Interviewer: The starting design is a nanobody with this sequence: QVQLQESGGGLVQAGGSLRLSCAASGSTFIFALMGWYRQAPGKQREFVAISIFGNTRYAGSVKGRFTISRDNAKNTVYLQMNSLEPEDTAVYYCNVEHKRSRYWGQGTQVTVSA

Its target is a DUF5689 domain-containing protein from Flavobacteriales: MKKIVSLLALVVAFSSCQEDLQTNNPAFQAKQNDVYWRANDARVSVDEDGRMIITAFNQFETVTLETASTDPGIYVLGTTNQENFATYSNDVDGFSDYYDTGLYSGPAFKVSAMINRGTAYQANSTGAQTTGGSGSGLRVATQTTNGTVTAITVVARGVGYRPGDIITIVGGNNNATFRVINIQQSNGEIEIEEVENGLFTGTYKFNAVNEEGQVITFSEGVFYKIPLSTF

Computed backbone of the complex, before any changes:
């Protein structure tokens, strides 16, 4: 914990500074929403499928990085890439918040044009309720012409929807429908730069979302000589 | 498929103690994260205690009264609950996290009478 020696304190021994940087387990760190963030400990495990999992944690927070293999290389993250993942959780006062680059259900982000424009609808500028799909709480403002819904605008994104969900707008004859195209998305990457003697070194960056569609961002992420755990 | 089996719940008077156990089976992998959550009627499920690579976290409401421990050889996590209060009445759930999936037991009822 306090084993990190200041580089200035080691100025006299330049080779010693280099060795201290290489032998210290200093870093799983990043900027979380542009604020410096670090873990107090981090361990690598390899699962039964040969996937790398780094678990990094401090008193309240856990970050995981998961890649399809342990080999050096770049591993793409995001909602559209379900092979590699990053997560963040915060466990404070009995409550947990959880963000994941791989969430496949969540708030509706993009919706389609009307599939069925319906009948007997009146325009609703404050947000009509909806039914259908795998989620709840999606509301849309509507424009109508001659009782048909001609345009919609998402007013509340809800939770738990999946791409492809068919949504019915409450009102009229309850027959206007549209489709959820996608949910709040994430992206990022993990780069494994070096694996030496069970020690993993690389970089990461990502944004991730929770079930409410809130976003957390980790930038300038580094991990340095994270040990493989025999736990 | 990971399976979790809780035991040790029951009825206890305030000030008493209980020890919960949860054995994980269906995998030879030793889980990095194991924990206990609880849910009282009409309330959201809340975390109680978490063990992550042997490091512990506690909810503020149980810190100093509850102790989480684990036996890695048995893939088993324990919750020692001392100085129980009526507010601790809930269904207690064992949890493990593996590869972004959470696995839950069926729950064990803990009831603390005045």
């Amino acid at each position: 914990m306090k084993k990190i020696v200041s580089l200035l304190a080691l100025v006299v021994a330049f080779s010693s500074c280099q060795e201290d940087l290489q032998t210290n387990n200093p870093a799983f760190q990043a900027k979380q929403n542009d604020v410096y963030w670090r873990a107090n400990d981090a361990r690598v495990s390899v699962d039964e499928d040969g996937r790398m999992i780094i678990t990094a944690f401090n008193q309240f927070e856990t970050v995981t990085l998961e890649t399809a293999s342990t080999d050096p290389g770049i591993y793409v993250l995001g909602t559209t890439n379900q092979e590699n993942f990053a997560t963040y959780s915060n466990d404070v006062d009995g409550f947990s918040d959880y963000y994941d680059t791989g969430l496949y259900s969540g708030p509706a982000f993009k919706v389609s044009a009307m599939i069925n424009r319906g009948t007997a609808y009146q325009a609703n500028s404050t947000g009509a309720q909806t039914t259908g799909g795998s989620g709840s709480g999606l509301r849309v403002a509507t424009q109508t012409t001659n009782g048909t819904v001609t345009a919609i605008t998402v007013v509340a994104r809800g939770v738990g929807y999946r791409p492809g969900d068919i949504i019915t707008i409450v009102g009229g004859n309850n027959n206007a429908t549209f489709r959820v195209i996608n949910i709040q998305q994430s992206n990022g990457e993990i780069e494994i730069e070096e694996v030496e003697n069970g020690l993993f070194t690389g970089t990461y960056k990502f944004n991730a979302v929770n079930e409410e569609g809130q976003v957390i961002t980790f930038s300038e992420g580094v991990f340095y000589k994270i040990p493989l755990s025999t736990f | 498929q990971v399976q979790l089996q809780e035991s040790g719940g029951g009825l206890v008077q305030a000030g008493g103690s209980l020890r919960l156990s949860c054995a994980a089976s269906g995998s030879t992998f030793i889980f990095a994260l194991m924990g206990w959550y609880r849910q009282a009627p009409g309330k959201q499920r809340e975390f109680v205690a978490i063990s992550i690579f042997g490091n512990t976290r506690y909810a503020g409401s149980v810190k100093g009264r509850f102790t989480i421990s684990r036996d890695n050889a048995k893939n088993t996590v324990y919750l020692q609950m001392n100085s129980l209060e009526p507010e601790d009445t809930a269904v207690y759930y064992c949890n493990v996290e593996h590869k972004r999936s959470r696995y839950w037991g069926q729950g064990t009822q803990v009831t603390v009478s005045a």

How does it sit?

Designer: Every structure and binding effect here is computed, not measured. Numbering runs sequentially along each chain. CDR1 rests on target Asp47 and Phe231, and CDR2 gathers around target Phe57. CDR3 pairs its positive charges with target Asp47, Glu48, Asp49 and Asp100. Each improvement becomes the parent sequence for later replacements.

Interviewer: Does F31D+S101R favour binding? Binder Phe31 grazes target Phe231, while Ser101 has no lasting partner.

Designer: It is predicted to disfavour binding, so the parent sequence stands. No reliable pose emerges. An aspartate may be unwelcome near this acidic surface, but the contacts give no explanation.

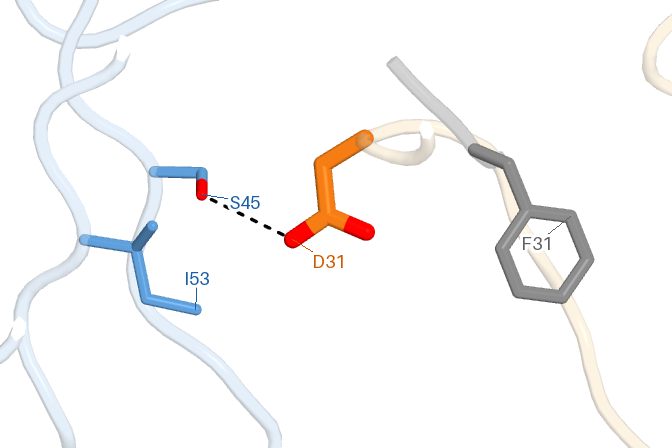
F31D near target Ser45 and Ile53, with the old side chain gray, the new orange and target residues blue. The close-ups each come from a single predicted structure, whose polar contacts are dashed; the description keeps to bonds found in a majority of the models.

Interviewer: How does G54D+K99R+S101R compare? Binder Gly54 brushes target Phe231, and Lys99 pairs with target Asp47, Glu48 and Asp49.

Designer: It outperforms the parent sequence in predicted affinity, and all three replacements carry forward. Asp54 forms a salt bridge with target Arg43 and lies against Phe231. Arg99 keeps both aspartate partners, though close to target Arg51, and Arg101 finds no steady contact. The new charge pair plausibly helps, but isn't isolated.

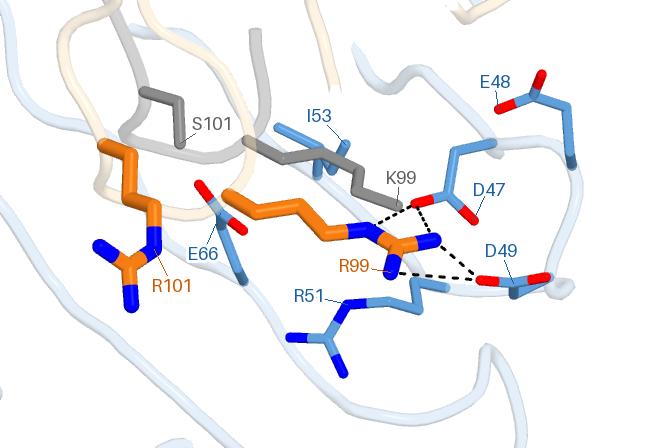
K99R and S101R, with target Asp47, Glu48, Asp49 and Arg51.

Interviewer: Does I52D+R100W improve affinity? Binder Ile52 leans on target Phe57, and Arg100's contacts include target Phe85, Thr87 and Asp100.

Designer: No, predicted affinity drops sharply, with no dependable pose. Burying a carboxylate against an aromatic ring may be costly, and the bulky tryptophan may not fit.

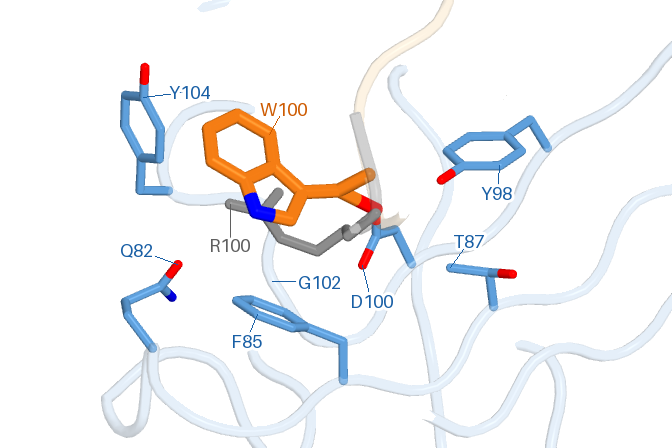
R100W among target Phe85, Thr87, Tyr98 and Asp100.

Interviewer: Where does F53I+D54T+R102T rank? Binder Phe53 spans target Arg43, Thr55, Phe57, Ser229 and Phe231. Asp54 pairs with that arginine, and Arg102 touches target Tyr98.

Designer: Far below the parent sequence in predicted binding, and its placement is uncertain. Losing a broad ring and the neighbouring charge probably undermines CDR2's fit.

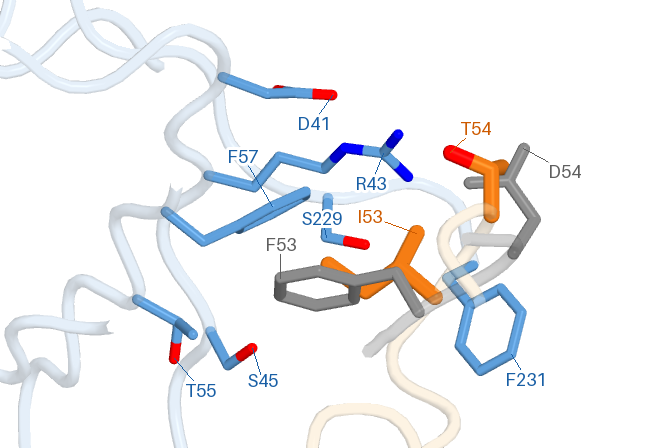
F53I and D54T laid onto the parent's pose, near target Arg43, Thr55, Phe57 and Phe231.

Interviewer: What does T28P+F29L+R99H do for binding? Binder Thr28 hydrogen-bonds to target Glu48, Phe29 covers target Ser45, Val46, Asp47 and Ile53, and Arg99 has its two salt bridges.

Designer: It is expected to disfavour binding. Pro28 loses the hydrogen bond, Leu29 shifts onto target Asp47 and Glu48, and His99 hydrogen-bonds to Asp47 without a salt bridge. Binder Ser27 also releases target Glu48, suggesting that CDR1 sits less well.

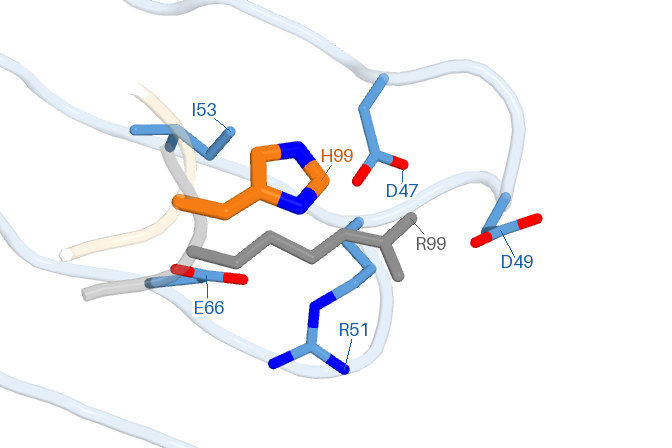
R99H beside target Asp47, Asp49 and Arg51.

Interviewer: How does T28D+I52F+R100K compare? The old residues touch target Glu48, Phe57 and the patch around Asp100, respectively.

Designer: Its predicted affinity falls far short, and no pose is convincing. Asp28 could repel target Glu48, while Phe52 could crowd a space suited to isoleucine.

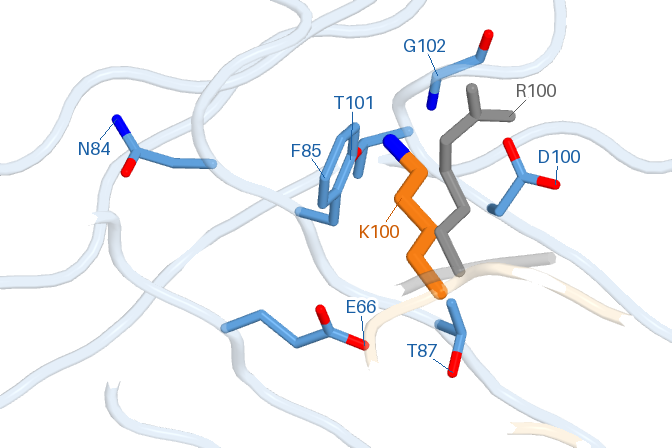
R100K laid onto the parent's pose, near target Phe85, Thr87 and Asp100.

Interviewer: Does F29W+L33P+A59K improve affinity? Binder Phe29 lies along the target's Ser45 strand, while Leu33 and Ala59 only skim target Thr62 and Asp93.

Designer: No, modelled affinity drops steeply. Trp29 keeps target Ser45 and Ile53 but loses Val46 and Asp47, and neither Pro33 nor Lys59 finds a partner. The larger ring or the proline's rigid backbone may distort CDR1.

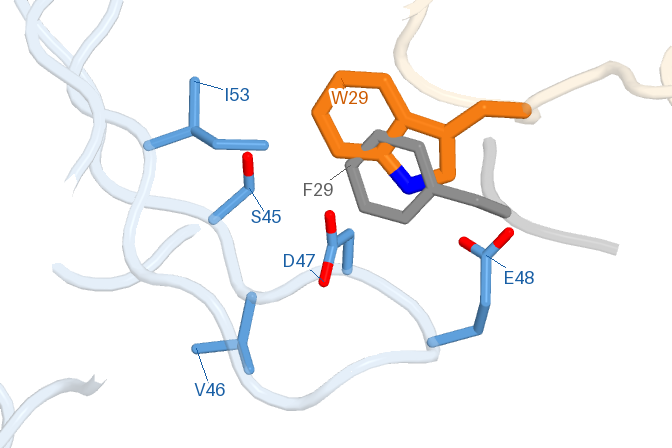
F29W with target Ser45, Val46, Asp47 and Ile53.

Interviewer: How should I30T+D54E rank? Both old residues touch target Phe231, and Asp54 pairs with target Arg43.

Designer: Above the parent sequence in predicted binding, so both are kept. Their partners are unchanged, leaving the gain unexplained, though the longer glutamate may reach the arginine more comfortably.

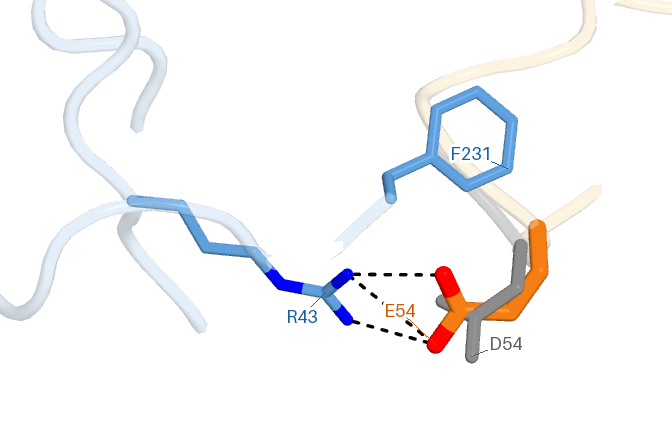
D54E beside target Arg43 and Phe231.

Interviewer: Does R99G+R100G favour binding? Binder Arg99 now pairs with target Asp49, near Arg51. Binder Arg100 pairs with target Asp100 and touches Glu66, Phe85, Tyr98 and Gly102.

Designer: It is predicted to favour binding, and becomes the parent sequence. Both salt bridges go, and both glycines hydrogen-bond through their backbones to target Glu66. Flexibility and relief from repulsion by target Arg51 may outweigh the lost pairs.

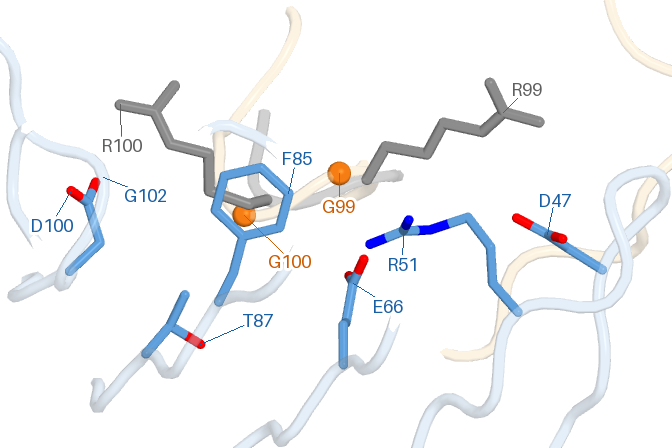
R99G and R100G, with target Arg51, Glu66, Phe85 and Asp100.

Interviewer: How does F31Y+E54D+H98Y compare? Binder Phe31 grazes target Phe231, Glu54 pairs with target Arg43, and His98 rests on target Asp47.

Designer: It falls well short in computed affinity. Asp54 keeps the salt bridge, and Tyr98 hydrogen-bonds to target Asp47. Tyr31 settles on target Ser45, Asp47 and Ile53, perhaps crowding binder Phe29, which loses Ser45. CDR1 also loses hydrogen bonds to target Glu48.

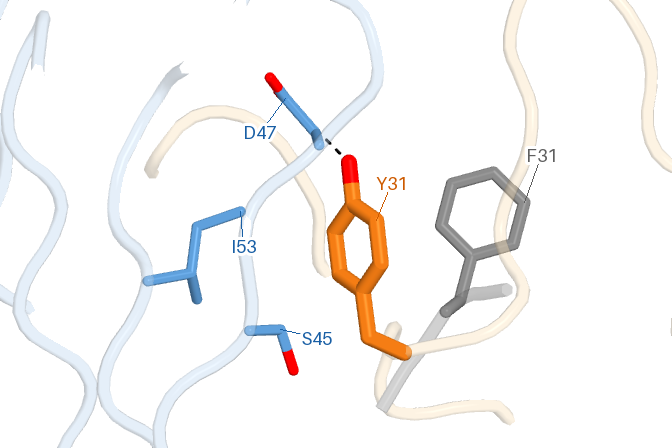
F31Y near target Ser45, Asp47 and Ile53.

Interviewer: Does F29Y+R57Y+R101F improve affinity? Binder Phe29 covers its usual strand, and Arg101 brushes target Tyr98. Binder Arg57 hydrogen-bonds to target Thr62 and the backbone of Asn58, Gln59 and Glu61, and pairs with Asp91.

Designer: No, predicted affinity drops heavily, and the pose changes. Tyr29 disengages, Tyr57 meets target Asn40 and Asp41, and Phe101 touches target Tyr98. Tyrosine lacks arginine's charge and spread of hydrogen-bond donors, which may explain the shift.

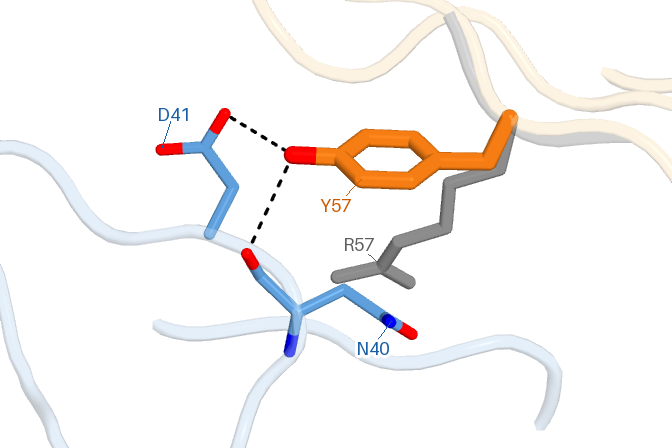
R57Y near target Asn40 and Asp41, with the old binder laid onto the new pose.

Interviewer: Where does T28R+E54W+E97W rank? The old residues make polar contacts with target Glu48, Arg43 and Thr87, respectively.

Designer: Far below the parent sequence in expected binding, without a trustworthy pose. Swapping two acids for large rings probably sacrifices those interactions and adds crowding, though no replacement can be singled out.

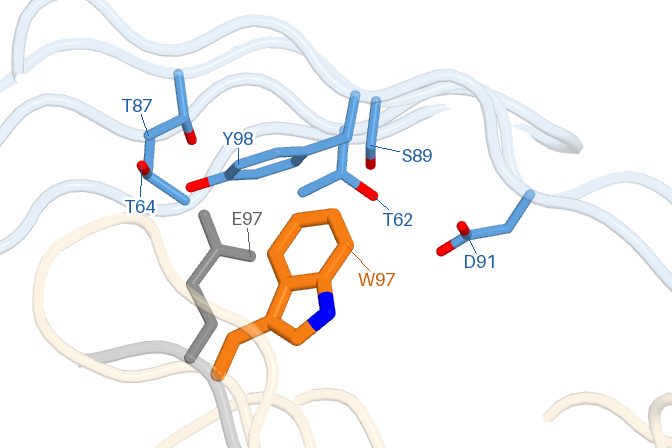
E97W near target Thr64, Thr87, Ser89 and Tyr98.

Interviewer: Does F53L+G100R favour binding? Binder Phe53 covers target Arg43, Thr55, Phe57 and Phe231, and Gly100 bonds to target Glu66.

Designer: It disfavours binding in the prediction. Leu53 loses target Thr55. Arg100 regains its salt bridge with target Asp100, but binder Ser27 and Thr28 let go of target Glu48. The restored pair apparently cannot offset these losses.

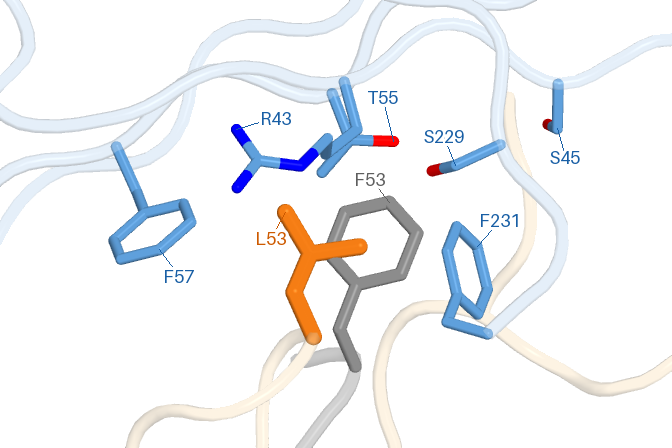
F53L among target Arg43, Thr55, Phe57 and Phe231.

Interviewer: How does F29G+I52V+R57G compare? The old residues hold the target's Ser45 strand, Phe57 and the Asn58 loop, respectively.

Designer: It falls far short in predicted affinity and sits differently. Neither glycine keeps a contact, while Val52 touches target Asp41 and Phe57. Removing two large side chains likely removes anchors that set the orientation.

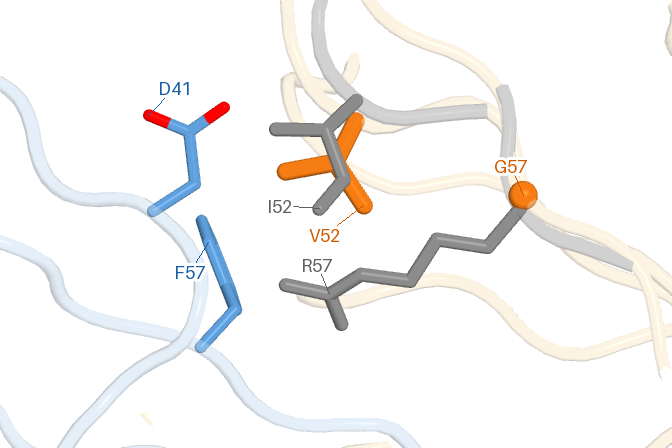
R57G and I52V near target Asp41 and Phe57, with the old binder laid onto the new pose.

Interviewer: Which design is best overall?

Designer: The one carrying I30T+G54E+K99G+R100G+S101R. It has a confidently modelled interface and is predicted to bind far better than the start: QVQLQESGGGLVQAGGSLRLSCAASGSTFTFALMGWYRQAPGKQREFVAISIFENTRYAGSVKGRFTISRDNAKNTVYLQMNSLEPEDTAVYYCNVEHGGRRYWGQGTQVTVSA

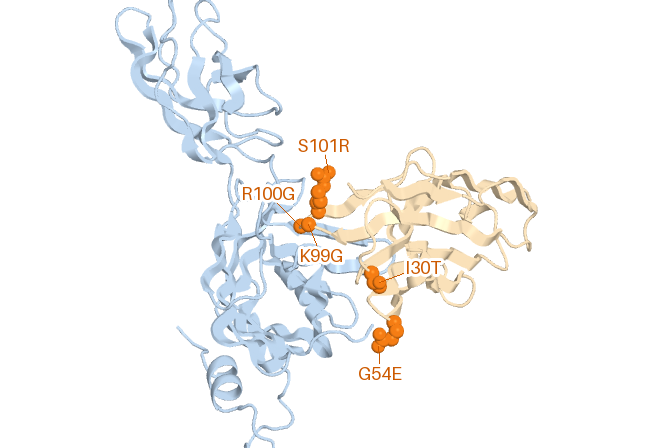
The final complex, with the target pale blue, the binder pale orange and side chains that differ from the start as orange spheres.

Interviewer: What does this target want from a binder?

Designer: Since the replacements come in groups, individual roles are inferred. The predictions favour binder Phe29 on the target's Ser45 strand, with small hydrogen-bonding residues at 27 and 28 facing target Glu48. In CDR2 they favour Ile52 and aromatic Phe53 around target Phe57, and Arg57 linking the target's loop backbone and Asp91. They prefer an acid at binder position 54 opposite target Arg43, best as glutamate alongside Thr30. In CDR3 they favour glycines at 99 and 100 against target Glu66, even at the expense of salt bridges.

They disfavour designs that resize binder residues 29, 52 or 53, remove Arg57, put proline into CDR1, or add bulky rings at 54, 97 or 98.